The target is TusB, a subunit of a sulfurtransferase complex, from Halobacteria. The site is an acidic surface formed by a helix, neighbouring strands and loops, and the binder is an antibody Fv.

Target sequence: MLYLIDEPMADIGLRTAAGDPEAVVVLLQDGVYLTPEIDADLYAVEKDVAVRGVDLPTEIESVSYDAVVELIVENEVKNFA

Starting design: VH: EVQLVQSGAEVKKPGESLKISCKGSGYTFTGLYAHWVRQAPGQRLEWMGSINPHTGVPAYNQKFKDRFVFSLDTSVSTAYLQISSLKAEDTAVYYCARFVSFRRGYWGQGTTVTVSS VL: DIQMTQSPSSVSASVGDRVTITCSASQGDYDNLNWYQQKPGKAPKLLIYHASKLKSGVPSRFSGSGSGTDFTLTISSLQPEDFATYYCQYRINLIATFGGGTKLEIK

Backbone model:
Amino acid sequence: MLYLIDEPMADIGLRTAAGDPEAVVVLLQDGVYLTPEIDADLYAVEKDVAVRGVDLPTEIESVSYDAVVELIVENEVKNFA
Amino acid sequence: EVQLVQSGAEVKKPGESLKISCKGSGYTFTGLYAHWVRQAPGQRLEWMGSINPHTGVPAYNQKFKDRFVFSLDTSVSTAYLQISSLKAEDTAVYYCARFVSFRRGYWGQGTTVTVSS
Amino acid sequence: DIQMTQSPSSVSASVGDRVTITCSASQGDYDNLNWYQQKPGKAPKLLIYHASKLKSGVPSRFSGSGSGTDFTLTISSLQPEDFATYYCQYRINLIATFGGGTKLEIK
Repeated sequence: MLYLIDEPMADIGLRTAAGDPEAVVVLLQDGVYLTPEIDADLYAVEKDVAVRGVDLPTEIESVSYDAVVELIVENEVKNFA
Repeated sequence: EVQLVQSGAEVKKPGESLKISCKGSGYTFTGLYAHWVRQAPGQRLEWMGSINPHTGVPAYNQKFKDRFVFSLDTSVSTAYLQISSLKAEDTAVYYCARFVSFRRGYWGQGTTVTVSS
Repeated sequence: DIQMTQSPSSVSASVGDRVTITCSASQGDYDNLNWYQQKPGKAPKLLIYHASKLKSGVPSRFSGSGSGTDFTLTISSLQPEDFATYYCQYRINLIATFGGGTKLEIK
């Protein structure tokens, strides 16, 4: 499943994603400040990262909103934004 | 671990029908589209279409709109490909696939179908 | 409807050679282009995703480049286990389109 994570609901969102062996996480808005320690594919929206001046760790991939849309069309989405 | 296990090889005559199964495990079955891909002997991979495992709504490549039916049984986490009125050109390996993310995708082992008189 | 043109259709090369394979999409605005390796009797194996990103566990001699409509897979130093057919795949809106494949044979 695809988990859209912003900072306000991040605790619940990341706990839910940790229980999913196929979790794909997209950090967006203030969620890009987070460094989740879960076994999932981790992405952060590049515009949100750039605006905030965030330095992403290597395990979190920067992606465009167009790339996020392609993830959305393939997956059932859980919105924690 | 995610696994996609397909039904075994089929040998058929023209005009018959068959149904290939693709059983998924290790993931939430309704969370990902199931895709079908065909490969005739010595030929390219061809995308046949997909099915939404939550709604059961299929989408077909235009080439495969007739004689090919995608279906599901969510109670056994299985996707199906049914081919009717078999022709010799349906001789191929048929794969099911799930594309989780840009870097994670899973393929079944393939089902070899031979259609010959 | 996106069409993929892959070339060459086959390559004969020696161990240690540099091999280059190309794909061109008829249209496209972003780089959801994958490269797969397929050995006889096996399902395709993902090598490169999103045009240039190396999948974990794939040897670093494989690399991908390109954007928009023109993409390249490079094997910098061919190894015996690289005998396979290689496919590009473009994905948009749940549609997957494969290139015609490139059969790599060792001399």

Numbering is sequential along each chain. Binder residues are marked VH or VL, and unmarked residues belong to the target. All structures and outcomes come from computational prediction, so real binding may differ. Each variant is compared with the baseline, the best design so far.

## Variant 1

What happens when CDR-H3 takes the swaps VH Phe99Tyr and VH Arg103Lys?

Result: The variant ranks better and becomes the baseline. VH Tyr99 only grazes Glu74, as the phenylalanine did. VH Lys103 stays against Asp41 but lacks the arginine's salt bridge to it, while VH Phe102 gains a backbone hydrogen bond to Tyr43. That bond may help, but this pair cannot tell us which swap matters.

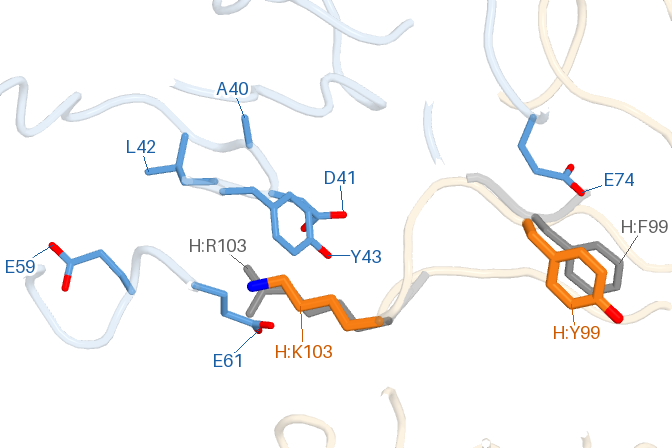
VH Phe99Tyr and VH Arg103Lys with Asp41, Glu61 and Glu74, showing old side chains in gray, new ones in orange and target residues in blue. These views use one predicted model apiece and draw its polar contacts as dashes; the discussion ignores those that don't recur across predictions.

## Variant 2

How does CDR-L3 respond to VL Asn93Leu and VL Leu94Gly?

Result: Predicted affinity increases, and both swaps join the baseline. VL Leu93 keeps the hydrogen bond from its backbone to Glu70. VL Gly94 gives up the leucine's packing against Val73 and Glu74, and VH Phe102 loses its bond to Tyr43. These contacts do not explain the gain.

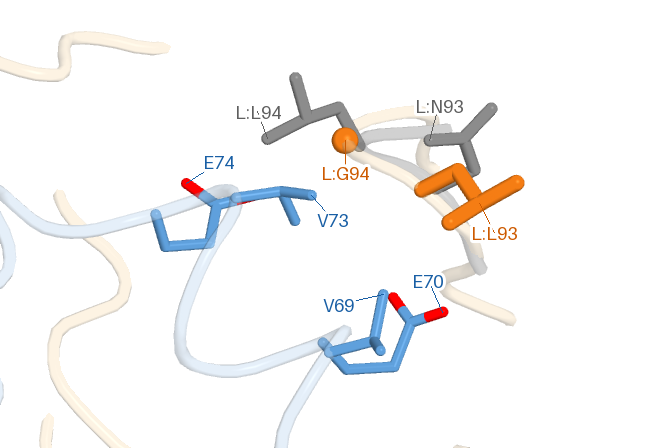
VL Asn93Leu and VL Leu94Gly with Glu70, Val73 and Glu74.

## Variant 3

What do VH Phe29His in CDR-H1 and VH Val100Lys in CDR-H3 do beside Glu22?

Result: Predicted binding is much weaker. VH His29 moves into closer contact with Glu22, and VH Lys100 adds a bond to its backbone and reaches Val24. However, VH Arg98 loses its salt bridge to Glu22, and VH Arg104 its bond to the Pro21 backbone. The new contacts may come at the expense of more useful ones.

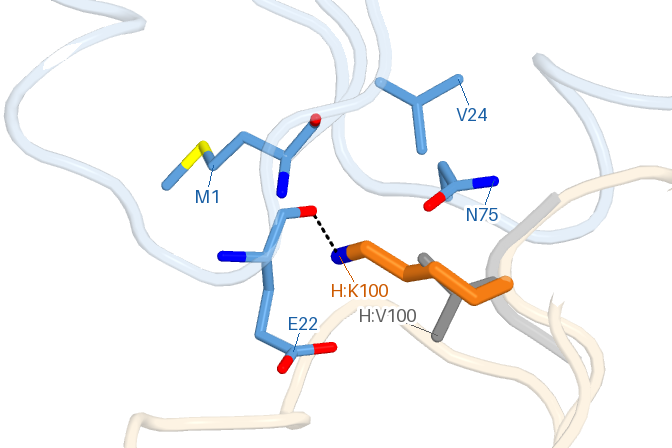
VH Val100Lys with Glu22, Val24 and Asn75.

## Variant 4

How does the design fare with VH Phe102Tyr and VL Leu93Ile?

Result: It ranks far worse, and the model cannot place the binder reliably. In the baseline, VH Phe102 lies among Tyr43, Ala67, Glu70 and Leu71, while the VL Leu93 backbone bonds to Glu70. A hydroxyl may fit poorly in that largely nonpolar patch, though the branched isoleucine could also be responsible.

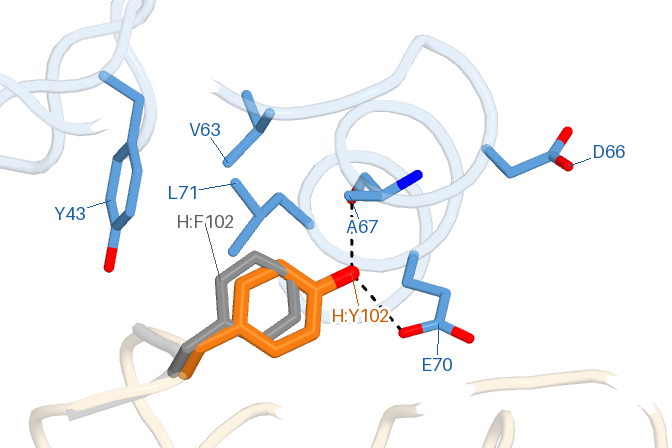
VH Phe102Tyr with Tyr43, Ala67, Glu70 and Leu71.

## Variant 5

What follows from VH Tyr33Met in CDR-H1?

Result: Predicted binding is about the same, so the tyrosine stays. Its ring rests against Glu74 and Asn75, with a hydrogen bond to the Asn75 backbone. Methionine instead contacts Val73 and Glu74 and bonds to Glu74 backbone to backbone. One set of contacts seems to substitute for the other.

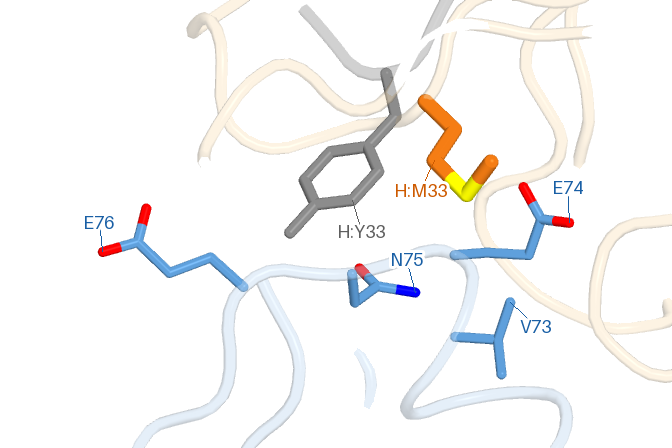
VH Tyr33Met with Val73, Glu74 and Asn75.

## Variant 6

What if tyrosine enters both CDR-H1 and CDR-H3, through VH His35Tyr and VH Val100Tyr?

Result: The variant ranks far worse, with no dependable binding arrangement. In the baseline, VH His35 hydrogen-bonds to Glu74, and VH Val100 sits against Glu22 with its backbone bonded to Asn75. Either larger side chain could crowd these contacts.

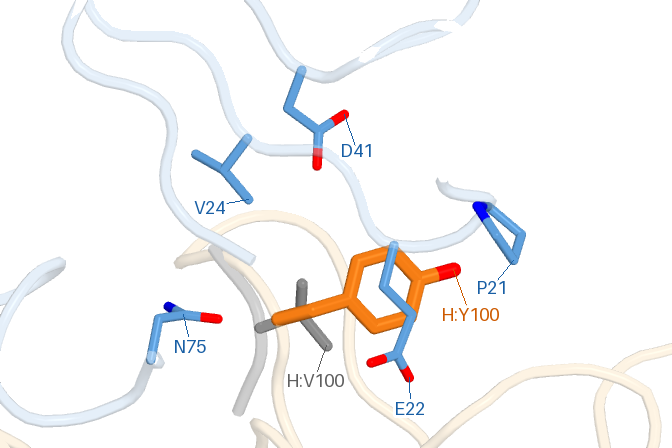
VH Val100Tyr, laid onto the earlier design's pose, with Glu22, Val24 and Asn75.

## Variant 7

How do VH Arg98Tyr and VH Val100Gly affect CDR-H3?

Result: Predicted affinity decreases sharply. VH Arg98 forms a salt bridge with Glu22 and hydrogen bonds to Asn75 and the Glu74 backbone, whereas tyrosine makes no lasting contact. VH Gly100 keeps the backbone bond to Asn75 but loses the packing against Glu22. Both losses plausibly contribute.

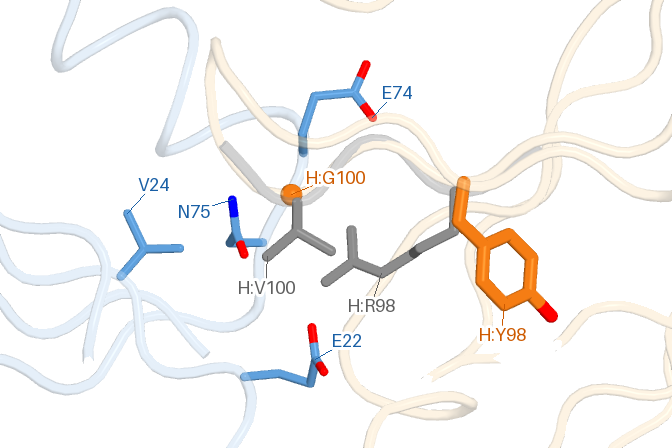
VH Arg98Tyr and VH Val100Gly with Glu22, Glu74 and Asn75.

## Variant 8

What comes of pairing VH Phe102Leu with VL Tyr30Trp in CDR-L1?

Result: The pair is predicted to impair binding greatly. VL Trp30 lies against Asp66 and Glu70, as the tyrosine did. VH Leu102 keeps Tyr43 and Leu71 and adds a backbone bond to Tyr43, but no longer covers Ala67 or Glu70. This makes the leucine the likelier cause.

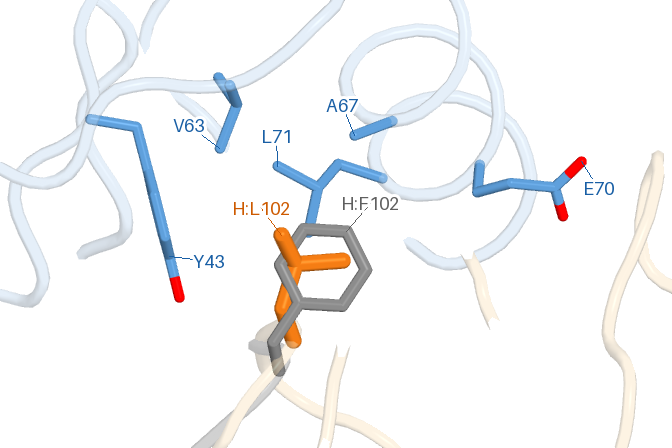
VH Phe102Leu with Tyr43, Ala67, Glu70 and Leu71.

## Variant 9

What is the effect of VH Arg98Ile with VL Ile92Phe in CDR-L3?

Result: This variant ranks far worse. VL position 92 only brushes Glu70 with either side chain, while VH Ile98 loses the arginine's links to Glu22, Glu74 and Asn75. As in variant 7, removing a positive, hydrogen-bonding group from among these glutamates appears costly, although both tests include a second swap.

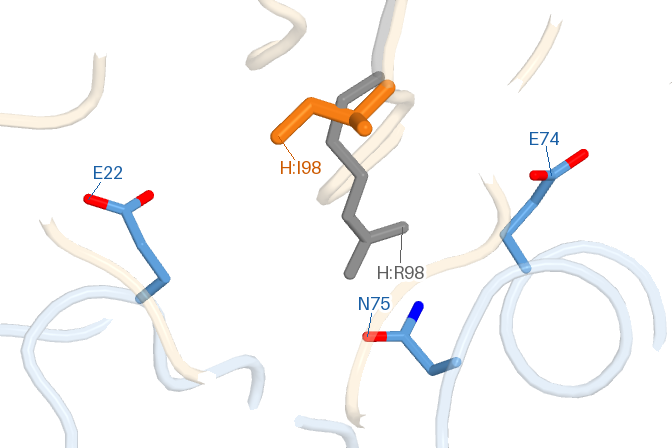
VH Arg98Ile with Glu22, Glu74 and Asn75.

## Variant 10

How does a positive charge near Asp41 fare, through VH Ser101Lys?

Result: The design ranks far worse, and its placement on the target becomes uncertain. The serine nestles among Val24, Asp41 and Tyr43 and hydrogen-bonds to Asp41. Lysine offers a complementary charge but is probably too long for this space.

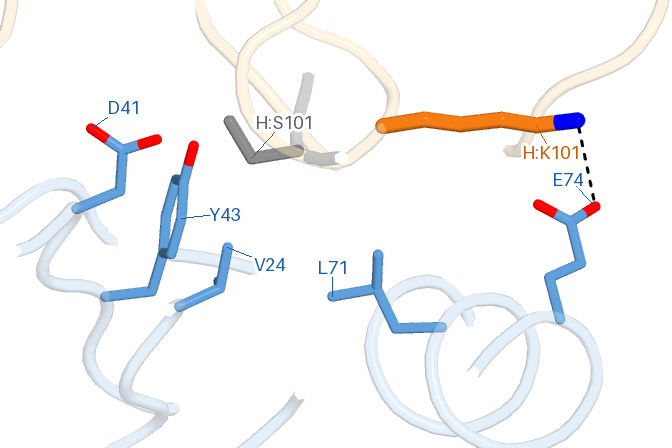
VH Ser101Lys with Val24, Asp41 and Tyr43.

## Variant 11

What happens when VH Tyr99Phe restores the starting residue?

Result: Predicted affinity decreases. Both rings make only glancing contact with Glu74, so the contacts offer no explanation. Still, this single swap favors the hydroxyl and suggests that the tyrosine contributed in variant 1.

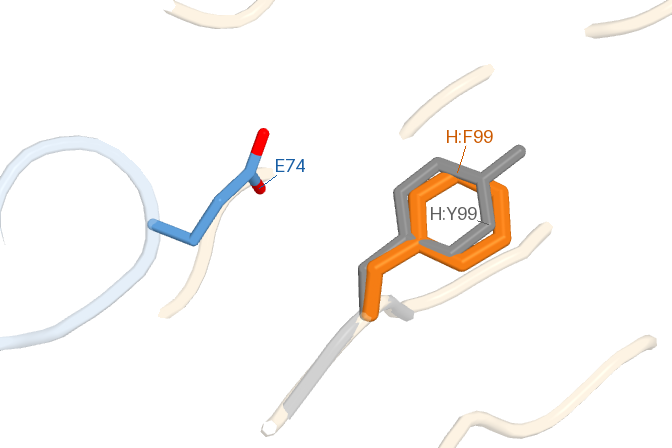
VH Tyr99Phe with Glu74.

## Variant 12

What does the framework swap VL Tyr49Asn do?

Result: Predicted binding becomes much weaker. The tyrosine both leans on Glu61 and hydrogen-bonds to it, whereas asparagine seems too short to reach. The baseline's salt bridge between VH Lys103 and Glu61 also disappears, so the tyrosine may help hold that glutamate in place.

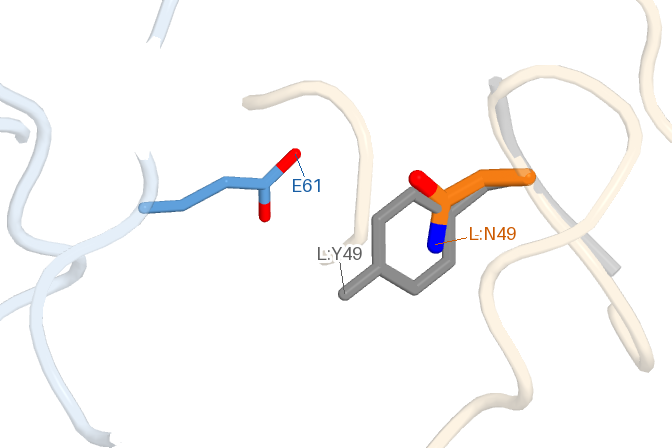
VL Tyr49Asn with Glu61.

## Variant 13

How do VH Arg104Val and VH Tyr106Lys change the end of CDR-H3?

Result: Together they are predicted to impair binding severely. Valine cannot reproduce the arginine's salt bridge to Asp41 or its bond to the Pro21 backbone. VH Lys106 loses the tyrosine's faint contact with Glu22 and gains nothing. The missing arginine is the more plausible cause, though it is not tested alone.

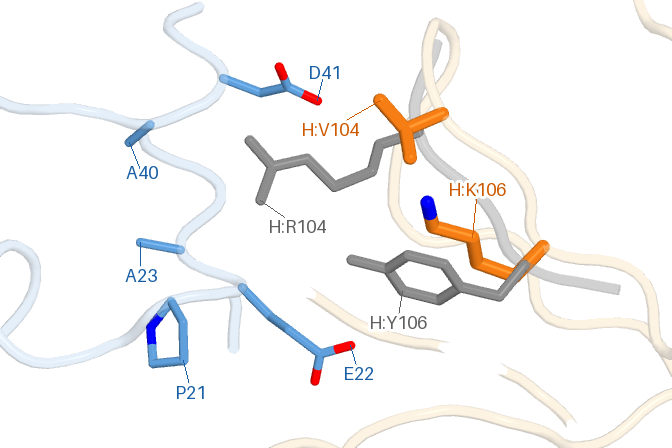
VH Arg104Val and VH Tyr106Lys with Pro21, Glu22 and Asp41.

## Variant 14

What does VH Phe102Leu do by itself?

Result: It ranks far worse, so this swap is damaging even without the tryptophan of variant 8. Leucine again loses Ala67 and Glu70, and the added backbone bond to Tyr43 does not compensate. The broad phenyl ring seems necessary to span the patch between strand and helix.

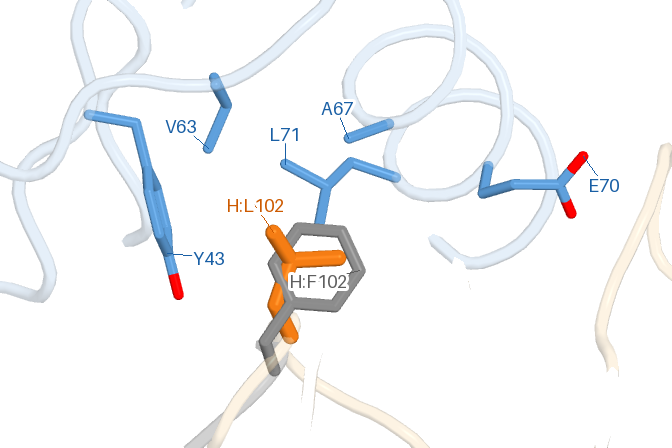
VH Phe102Leu with Tyr43, Ala67, Glu70 and Leu71.

## Variant 15

What about VH Thr28Ser in CDR-H1 with VH Val100Leu?

Result: Predicted affinity falls steeply. VH Ser28 picks up a marginal contact with Glu22, and VH Leu100 keeps the valine's contacts while reaching Val24. Nothing here accounts for the drop. Every replacement of VH Val100 has fared badly, hinting at a preference for its shape, but each came with another swap.

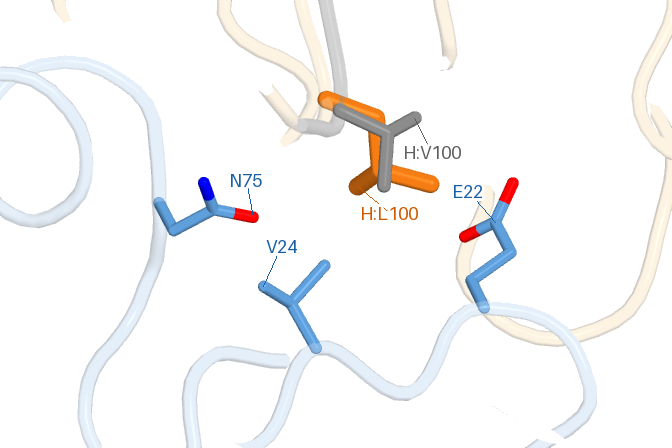
VH Val100Leu with Glu22, Val24 and Asn75.

## Variant 16

How does CDR-H1 respond to VH Phe29Ser?

Result: The swap is predicted to improve binding and joins the baseline. The phenylalanine only skims Glu22, and serine makes no consistent contact. Elsewhere, VH Tyr33 gains a hydrogen bond to the Glu76 backbone, and VH Phe102 regains its backbone bond to Tyr43. The benefit is probably indirect, perhaps from the loop settling differently.

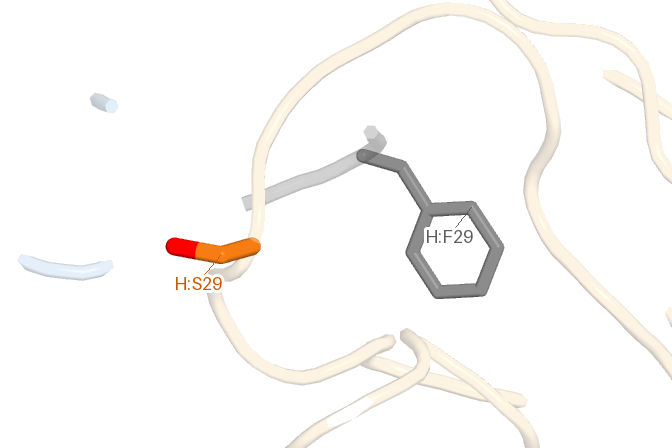
VH Phe29Ser, with the old binder laid onto the new pose and no target residue close enough to draw.

## Variant 17

What does VL Lys53Arg in CDR-L2 do beside Glu61?

Result: Predicted binding is weaker. The lysine hardly meets Glu61, whereas arginine forms a salt bridge with it and bonds to the Ser62 backbone. Meanwhile, VH Tyr33 loses its contact with Asn75 and its bond to Glu76. A gain at one edge may disturb the other.

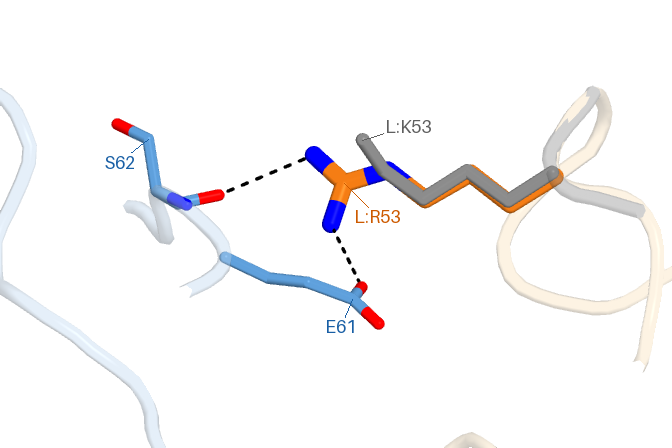
VL Lys53Arg with Glu61 and Ser62.

## The final design and its target

Variant 16 is the best design overall. It carries VH Phe29Ser, VH Phe99Tyr, VH Arg103Lys, VL Asn93Leu and VL Leu94Gly, ranks far better than the start, and has a confidently predicted interface.

Final design: VH: EVQLVQSGAEVKKPGESLKISCKGSGYTSTGLYAHWVRQAPGQRLEWMGSINPHTGVPAYNQKFKDRFVFSLDTSVSTAYLQISSLKAEDTAVYYCARYVSFKRGYWGQGTTVTVSS VL: DIQMTQSPSSVSASVGDRVTITCSASQGDYDNLNWYQQKPGKAPKLLIYHASKLKSGVPSRFSGSGSGTDFTLTISSLQPEDFATYYCQYRILGIATFGGGTKLEIK

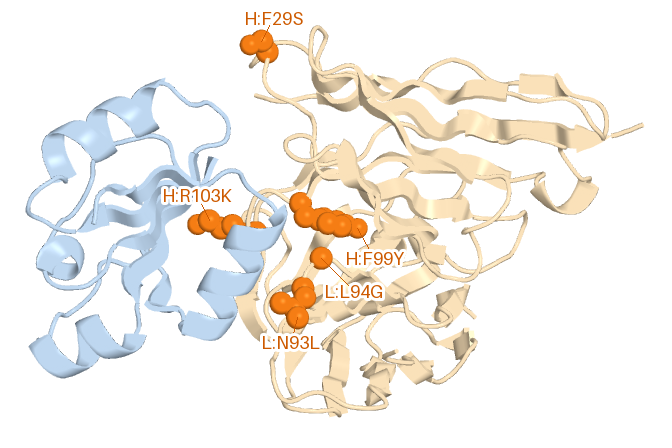
The final complex, with the target in pale blue, the binder in pale orange and side chains that differ from the start as orange spheres.

The predictions favor an interface led by CDR-H3. Single swaps support phenylalanine at VH 102 across Tyr43, Ala67, Glu70 and Leu71, a small hydrogen-bonding serine at VH 101 beside Asp41, and tyrosine at VL 49 to reach Glu61. They also favor tyrosine at VH 99 and serine at VH 29, while VH 33 accepts tyrosine or methionine. Paired swaps suggest, less firmly, keeping arginines at VH 98 and VH 104 for Glu22 and Asp41, valine at VH 100, and histidine at VH 35 for Glu74.

The predictions discourage lengthening VH Ser101, shrinking VH Phe102 or VL Tyr49, and adding positive charge simply because the site is acidic. On this target, a new contact appears worthwhile only if the existing ones survive.